The starting design is an antibody Fv set against a mostly helical patch of its target, an HTH crp-type domain-containing protein from Betaproteobacteria.

Target sequence: MTDKLRTALVAMEEMALLPAPQRVARRLALMAEGYGQWTDAGRSRRVIALSQEELSLMLALSRQTINQILKDLQARGLLQVHRGEIEVCDLPALRAAGG

Starting design: VH: QVQLTESGPGLVAPSQSLSITCTVSGFSLTNNQVHWVRQPPGKGLEWLVVIISDGDASYNSALKSRLSISKDNSKSQVFLKMNSLQTDDTAMYYCARWGAKAYWGQGTTLTVSS VL: DIELTQSPATLSVTPGDSVSLSCRASQSIDKYLHWYQQKSHESPRLLIKYASTLESGIPSRFSGSGSGTDFTLSINSVETEDFGMYFCQQMLTSRSTFGGGTKLEIK

A model of the two together, with the target as the first chain:
């Protein structure tokens, strides 16, 4: 039920023709709430196991556009990009960037 | 414990260049961003530039032609350079790391005067 | 760039008074507004993040409200250590901007 609700909400918001930066932030915030959290060595990280190519395909945006948006979000301290994963550093901030 | 400390020349003549250093501890420059902000005496705060973990930067558009930023990850230092200084560049210069928490340095004063 | 307009420029009060400071944005910044306090010769101190979330270690007499374009910082029963400058900051984009500030001074 949570996955179906999340999918429907993301689709409805994207149908509102949001700018690409908002679409990326919104999608990553929703994924961080449902996936990507784990604890390792006693430390909690909110991490999405997602490649930039996968994100590019999900949102129908070029890799260049995805890369630039992710750089902007890192500059604001909202996330960090690692190999094969995106770590969410400030979920409330990321959620607000989506909207 | 997160700490940022600015150091710079204090006094420079007009038309000269500024070089100030932000030394950080308690976090890695390979995983974090650093911002520079200035504050003229008795005035508000003006954002200057950010450098992100891979070394890419975004600049205040009004100052972009005079600003450059770089860093040395192994020394935990970020370097701000500003060319063609004028008296209205006199200000307190801060470095900061923002995110879930906001950490600011104590600032370093730059006076541009003949 | 996103402009932040703070009002009033100066607010003169007696300790124990309750006050409200305004910050208005030139376009919607959703909840991406932070409030800072700055005392003479000190770095800015974060009070409120995301419009309404009190930062750890900040007294509960401080509160924030608003979203979109209109934001308010409230201080319930001002104490003597509260006098100083107050700035709002938007963080919607990587090009952050600050308001011009409100000076809170003793009457």
């Amino acid at each position: 039920m949570t996955d179906k609700l999340r999918t429907a909400l993301v689709a409805m918001e994207e149908m509102a023709l949001l700018p690409a930066p908002q679409r990326v932030a919104r999608r990553l915030a929703l994924m961080a709430e449902g996936y990507g959290q784990w604890t390792d060595a006693g430390r909690s990280r909110r991490v999405i196991a997602l490649s930039q190519e996968e994100l590019s395909l999900m949102l129908a945006l070029s890799r260049q556009t995805i890369n630039q948006i992710l750089k902007d979000l890192q500059a604001r301290g909202l996330l960090q990009v690692h190999r094969g994963e995106i770590e969410v550093c400030d979920l409330p901030a990321l959620r607000a960037a989506g909207g | 414990q997160v700490q940022l400390t600015e150091s710079g020349p204090g006094l420079v003549a007009p038309s000269q260049s500024l070089s100030i250093t932000c030394t950080v501890s308690g976090f890695s420059l390979t995983n974090n961003q650093v911002h520079w902000v200035r504050q003229p005496p008795g005035k508000g705060l003006e954002w200057l530039v950010v450098i992100i973990s891979d070394g890419d930067a975004s600049y205040n558009s009004a100052l972009k032609s005079r600003l450059s930023i770089s860093k040395d990850n192994s020394k935990s230092q970020v370097f701000l350079k500003m060319n063609s200084l004028q008296t209205d560049d006199t200000a307190m210069y801060y470095c900061a790391r923002w995110g879930a928490k906001a950490y600011w340095g104590q600032g370093t004063t730059l006076t541009v005067s003949s | 760039d996103i402009e932040l307009t703070q009002s009033p420029a100066t607010l003169s009060v007696t300790p124990g008074d309750s006050v409200s400071l305004s910050c208005r944005a030139s376009q919607s910044i959703d909840k991406y507004l932070h409030w800072y306090q700055q005392k003479s010769h000190e770095s800015p101190r974060l009070l409120i993040k995301y419009a309404s979330t009190l930062e750890s270690g900040i007294p509960s007499r401080f509160s924030g409200s608003g979203s979109g374009t209109d934001f308010t910082l409230s201080i319930n029963s001002v104490e003597t250590e509260d006098f100083g400058m107050y700035f709002c900051q938007q963080m919607l984009t990587s090009r952050s901007t600050f308001g011009g500030g409100t000076k809170l001074e003793i009457k």

Numbering is sequential along each chain, and binder residues are marked VH or VL. VH Q33, H35, V50 and I52 gather around target A75, while VH D56 forms a salt bridge with target K71. VL M91 and L92 meet target R76, and VL Y32 and Y50 lie against target A93, with VL Y50 also hydrogen bonding to target D90. All structures and binding outcomes here come from a model, and none has been measured.

VH I52 rests against target K71, Q74 and A75, and the VL L92 backbone hydrogen bonds to target R76. What does VH I52A + VL L92I do?

Prediction: The variant is far less likely to bind, by the model, and has no reliable pose. Alanine may leave a gap against the helix, or isoleucine's branching may disturb the VL loop, but the two effects cannot be separated.

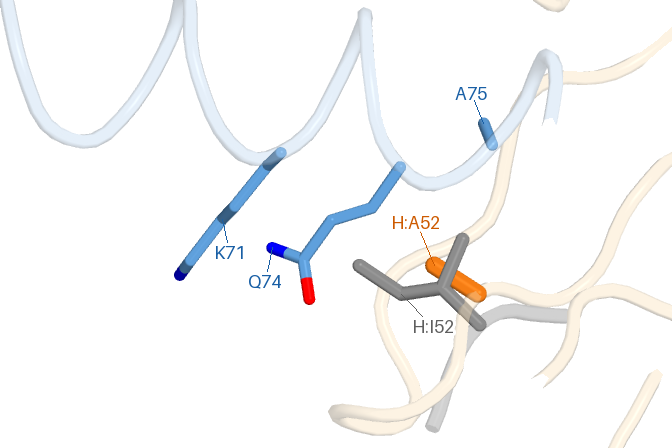
VH I52A is overlaid on the earlier pose, with the old side chain gray, the new one orange, and target K71, Q74 and A75 blue. Throughout, dashed lines are the polar contacts of just the one model drawn; only those that persist from model to model count as bonds in the text.

VH Q33 touches target A75, and VH D56 pairs with target K71. How does VH Q33E + VH D56L compare with the starting design?

Prediction: It ranks far worse, and its placement is uncertain. Leucine cannot form a salt bridge, and glutamate would bring a charge against a nonpolar alanine, so either substitution could be responsible.

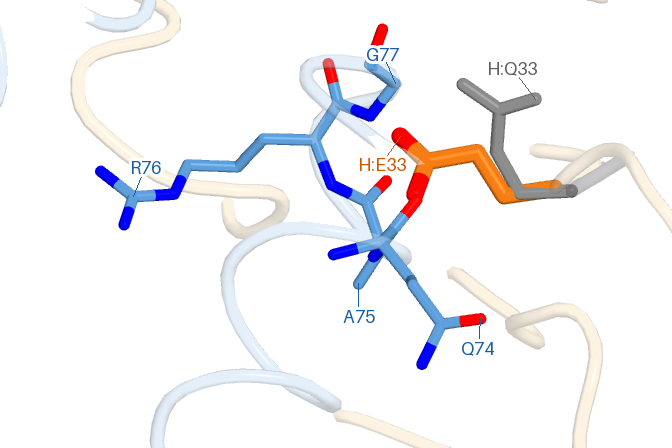
VH Q33E is laid onto the earlier pose beside target Q74, A75, R76 and G77.

The framework residue VL K49 makes no lasting contact with the target. What follows from VL K49R?

Prediction: The substitution is predicted to stabilize the complex and is carried forward. Arginine forms a salt bridge with target D90. Since the charge is unchanged, the gain probably comes from its longer reach and its flat guanidinium group, which pairs well with a carboxylate.

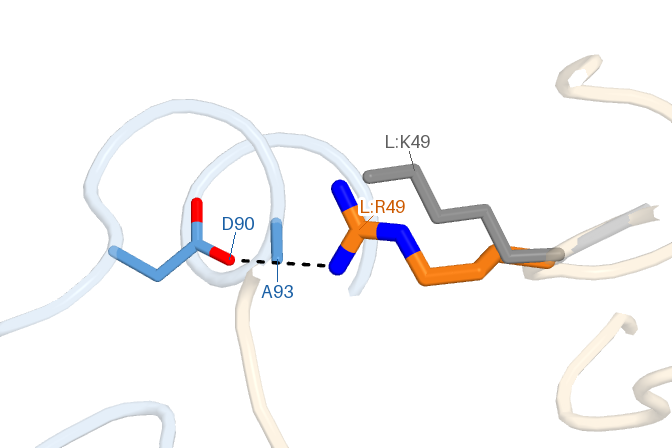
VL K49R appears with target D90 and A93, the old binder laid onto the new pose.

In the best design so far, VL Y32 touches target R76 and A97 and hydrogen bonds to the latter's backbone, while VL Y50 touches target A93. What about VL Y32D + VL Y50K?

Prediction: This is expected to be a much weaker binder, with no dependable pose. Exchanging aromatic rings for charges probably suits this alanine-rich surface poorly, though neither substitution can be blamed alone.

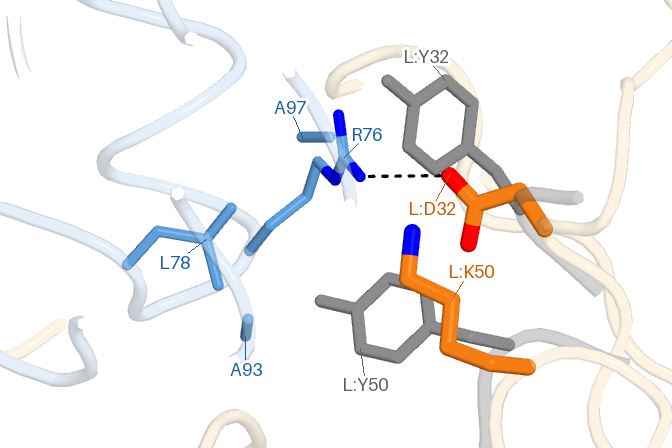
VL Y32D + VL Y50K is shown with target R76, L78, A93 and A97.

With VL Y50 lying against target A93, how does VL Y50L fare?

Prediction: It ranks better and becomes the best design so far. Leucine keeps the contact with target A93, while the VH A57 backbone loses a hydrogen bond to target K71 and VL S94 loses touch with target D72. A compact nonpolar side chain may fit more comfortably here, but the contacts do not explain the gain.

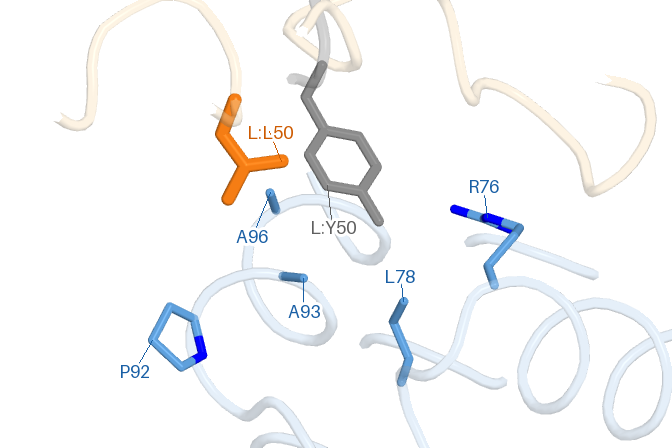
VL Y50L is shown among target R76, L78, P92, A93 and A96.

VL R49 makes a salt bridge with target D90. What is the effect of VL R49N?

Prediction: It is expected to hurt considerably, so arginine stays. Asparagine finds no stable partner, presumably because it is short and neutral. Added contacts from VL Y32 to target R76 and from VL S94 to target D72 do not compensate.

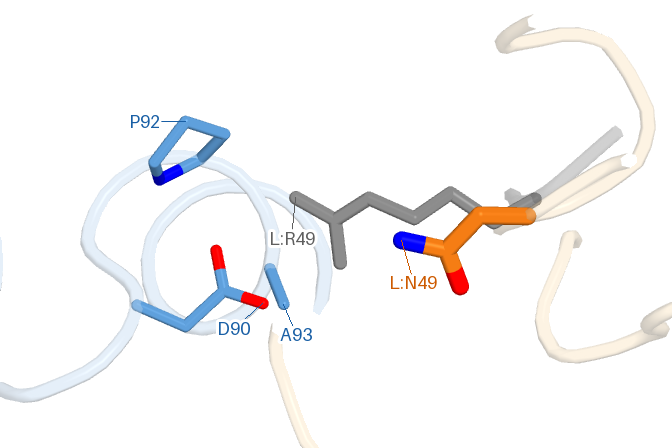
VL R49N is drawn with target D90, P92 and A93.

VH N31 only grazes target Q80 and H82, as VH G99 does target R76, G77 and D90. What happens with VH N31D + VH G99K?

Prediction: The variant is more likely to bind, by the model, and both substitutions are kept. Aspartate lies against target H82 and hydrogen bonds to it, lysine reaches target G77 and C89, and VH Q33 gains a hydrogen bond to the target A75 backbone. Better polar pairing and the filling of space that glycine leaves empty may both contribute.

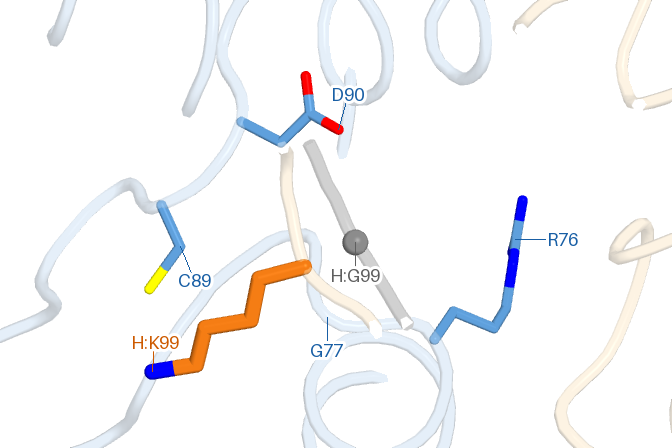
VH G99K is shown with target R76, G77, C89 and D90.

VH K99 now lies along target G77 and C89. How does VH K99I compare?

Prediction: Isoleucine is predicted to destabilize the complex greatly, and lysine remains. The same target residues are touched, but VH Q33 loses its packing against target A75, as does VH A100 against target D90. Branching close to the backbone may displace neighbors that a flexible lysine accommodates.

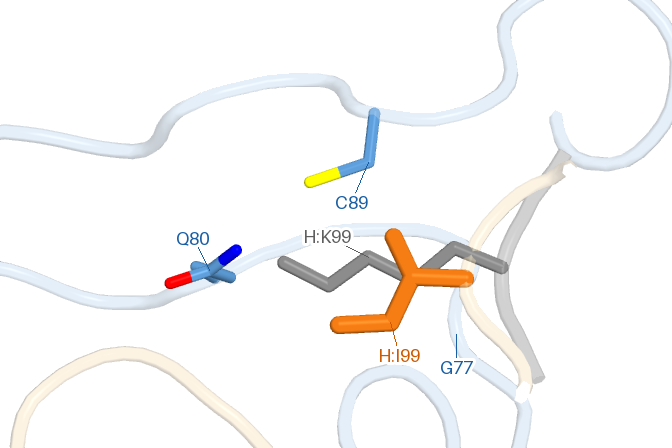
VH K99I appears beside target G77, Q80 and C89.

VH D54 forms a salt bridge with target K71, and VL L50 sits against target P92 and A93. What comes of VH D54W + VL L50P?

Prediction: The pair ranks far worse and yields no trustworthy pose. Tryptophan replaces a complementary charge with bulk, and proline restricts the loop backbone. Either could account for the loss.

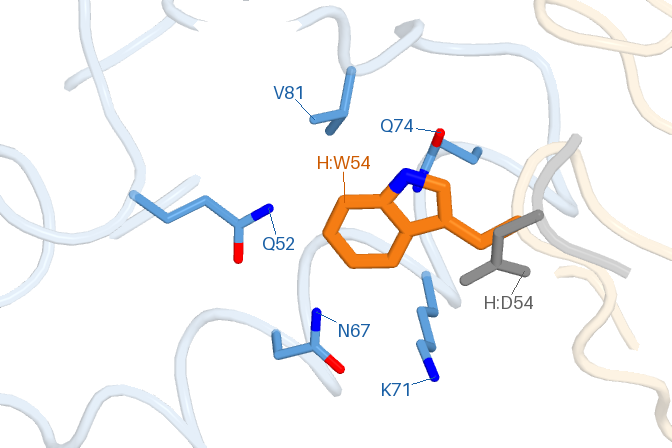
VH D54W is overlaid on the earlier pose near target Q52, N67, K71, Q74 and V81.

VL R49 still pairs with target D90. Where does VL R49Y leave the design?

Prediction: A much weaker binder is expected. Tyrosine is large and can hydrogen bond, yet it holds no consistent target contact. Taken with lysine and asparagine, this suggests that the position needs positive charge together with arginine's reach and shape.

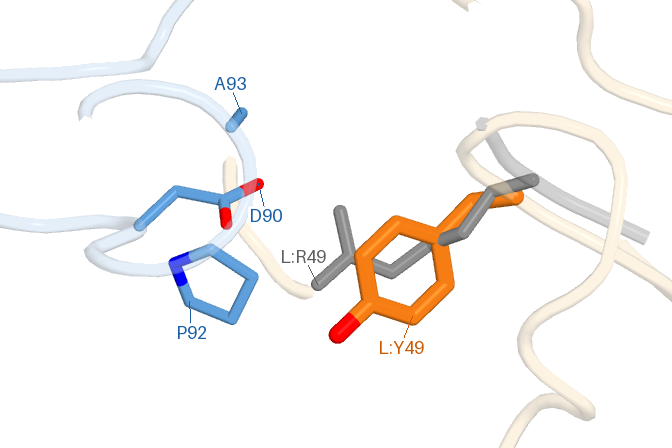
VL R49Y is shown near target D90, P92 and A93.

VH S53 hydrogen bonds to target Q74 and Q80. What does VH S53G do?

Prediction: It ranks about the same, and serine is retained. Glycine gives up those bonds, while VH D31 gains contact with target Q80 and VH Q33 with target G77. These may offset the loss, or the bonds may be worth little in competition with water.

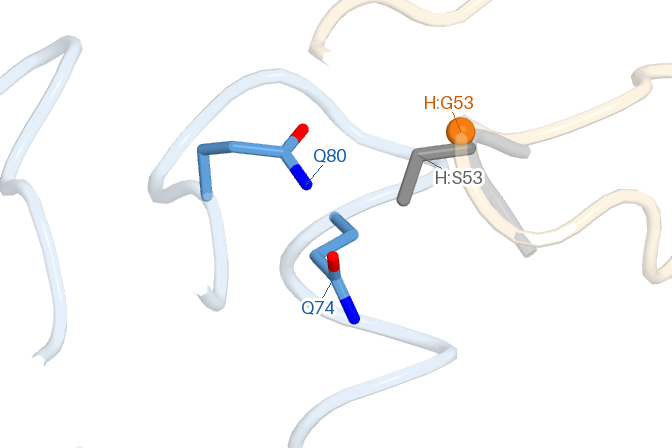
VH S53G is drawn with target Q74 and Q80.

VH I52 touches target K71 and A75, and VH D56 lies against that lysine in a salt bridge. How does VH I52E + VH D56E fare?

Prediction: By the model, binding is far less likely, and no clear pose emerges. Extra negative charge near a lysine may not repay the loss of nonpolar packing, or the longer acid at VH 56 may misalign the salt bridge.

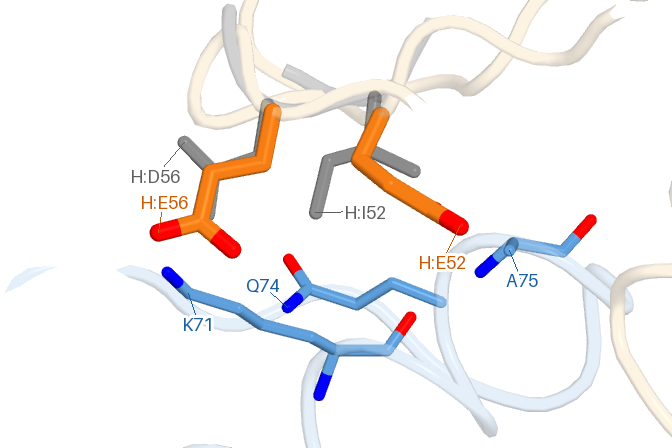
VH I52E + VH D56E is laid onto the earlier pose with target K71, Q74 and A75.

VH H35 hydrogen bonds to the backbone of target A75. What is the result of VH H35V?

Prediction: Valine is expected to hurt badly. It makes no persistent target contact, VH Q33 shifts its packing and hydrogen bond from target A75 to Q74, and VH K99 leaves target G77 while gaining a salt bridge with target E87. Valine's side chain cannot hydrogen bond, and the rearrangement suggests that histidine helps keep the binder aligned on the helix.

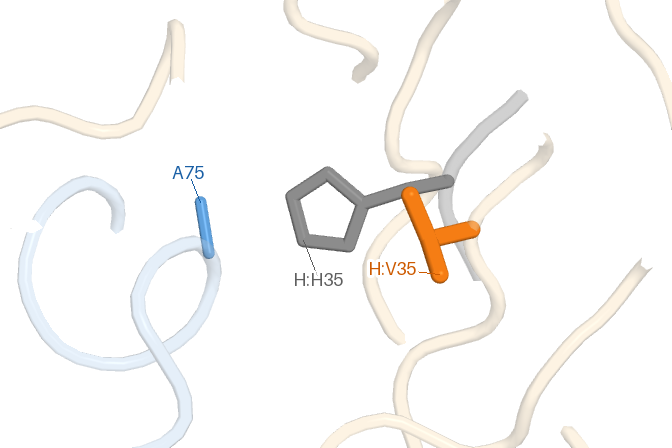
VH H35V is shown with target A75.

VL M91 rests against target R76 and hydrogen bonds to it through its own backbone. What about VL M91Y?

Prediction: The variant is about as likely to bind, by the model, and methionine stays. Tyrosine preserves the backbone bond without the packing, which suggests that this side-chain contact adds little.

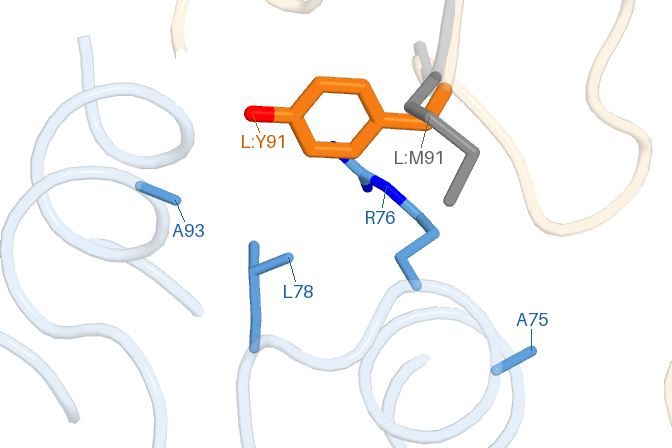
VL M91Y appears among target A75, R76, L78 and A93.

VH D31 touches and hydrogen bonds to target H82, and the VL L92 backbone bonds to target R76. How does VH D31N + VL L92M compare?

Prediction: It is expected neither to help nor to hurt appreciably, and is not adopted. Methionine keeps the backbone bond, while asparagine merely brushes target Q80 and H82. Hydrogen bonds from VH S53 to target Q74 and from the VL S94 backbone to target D72 disappear. The result hints that VH G99K supplies more of the earlier joint gain, although VL L92M could be masking a loss.

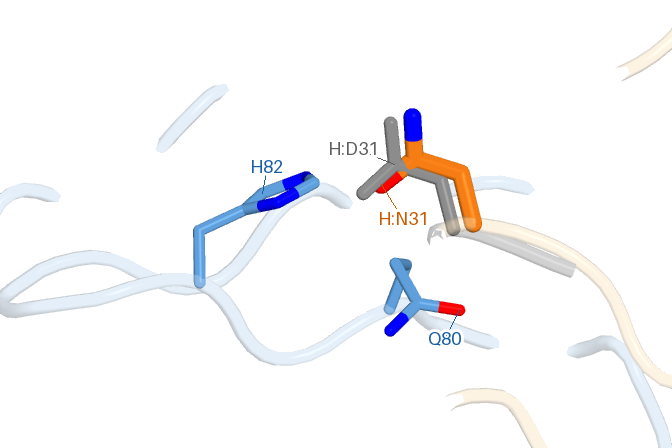
VH D31N is drawn beside target Q80 and H82.

The best design overall carries VH N31D + VH G99K + VL K49R + VL Y50L. It ranks far better than the start, and its interface is predicted with confidence.

Final design: VH: QVQLTESGPGLVAPSQSLSITCTVSGFSLTDNQVHWVRQPPGKGLEWLVVIISDGDASYNSALKSRLSISKDNSKSQVFLKMNSLQTDDTAMYYCARWKAKAYWGQGTTLTVSS VL: DIELTQSPATLSVTPGDSVSLSCRASQSIDKYLHWYQQKSHESPRLLIRLASTLESGIPSRFSGSGSGTDFTLSINSVETEDFGMYFCQQMLTSRSTFGGGTKLEIK

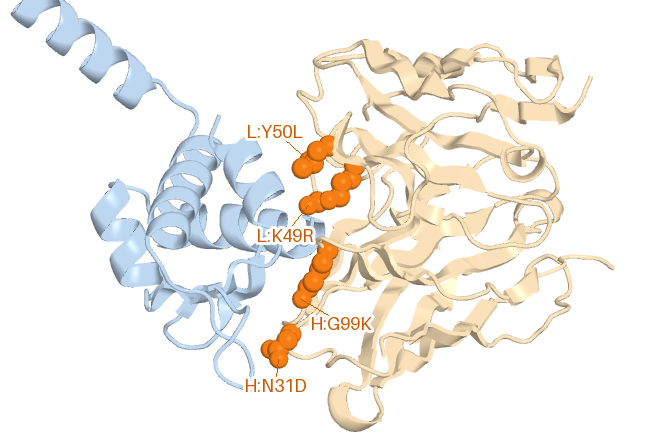
The whole final complex shows the target in pale blue, the binder in pale orange, and side chains that differ from the start as orange spheres.

Against this target, the predictions favor well-placed charges around nonpolar packing. The clearest preferences are arginine at VL 49 for target D90, leucine at VL 50 against target P92 and A93, histidine at VH 35 for the target A75 backbone, and a long, flexible lysine at VH 99 along target G77 and C89.

Evidence from paired substitutions also supports keeping nonpolar VH I52 and neutral VH Q33 at target A75, acidic VH D54 and D56 beside target K71, and aromatic VL Y32 over target A96 and A97. There appears to be more freedom at VH 31 and 53, and at VL 91 and 92, where the hydrogen bonds to target R76 come from the backbone.

The predictions disfavor neutral replacements at VL 49, valine at VH 35 and isoleucine at VH 99. More tentatively, they argue against removing the acids near target K71, shrinking VH I52, putting proline at VL 50, or pressing new charges against the target's alanines.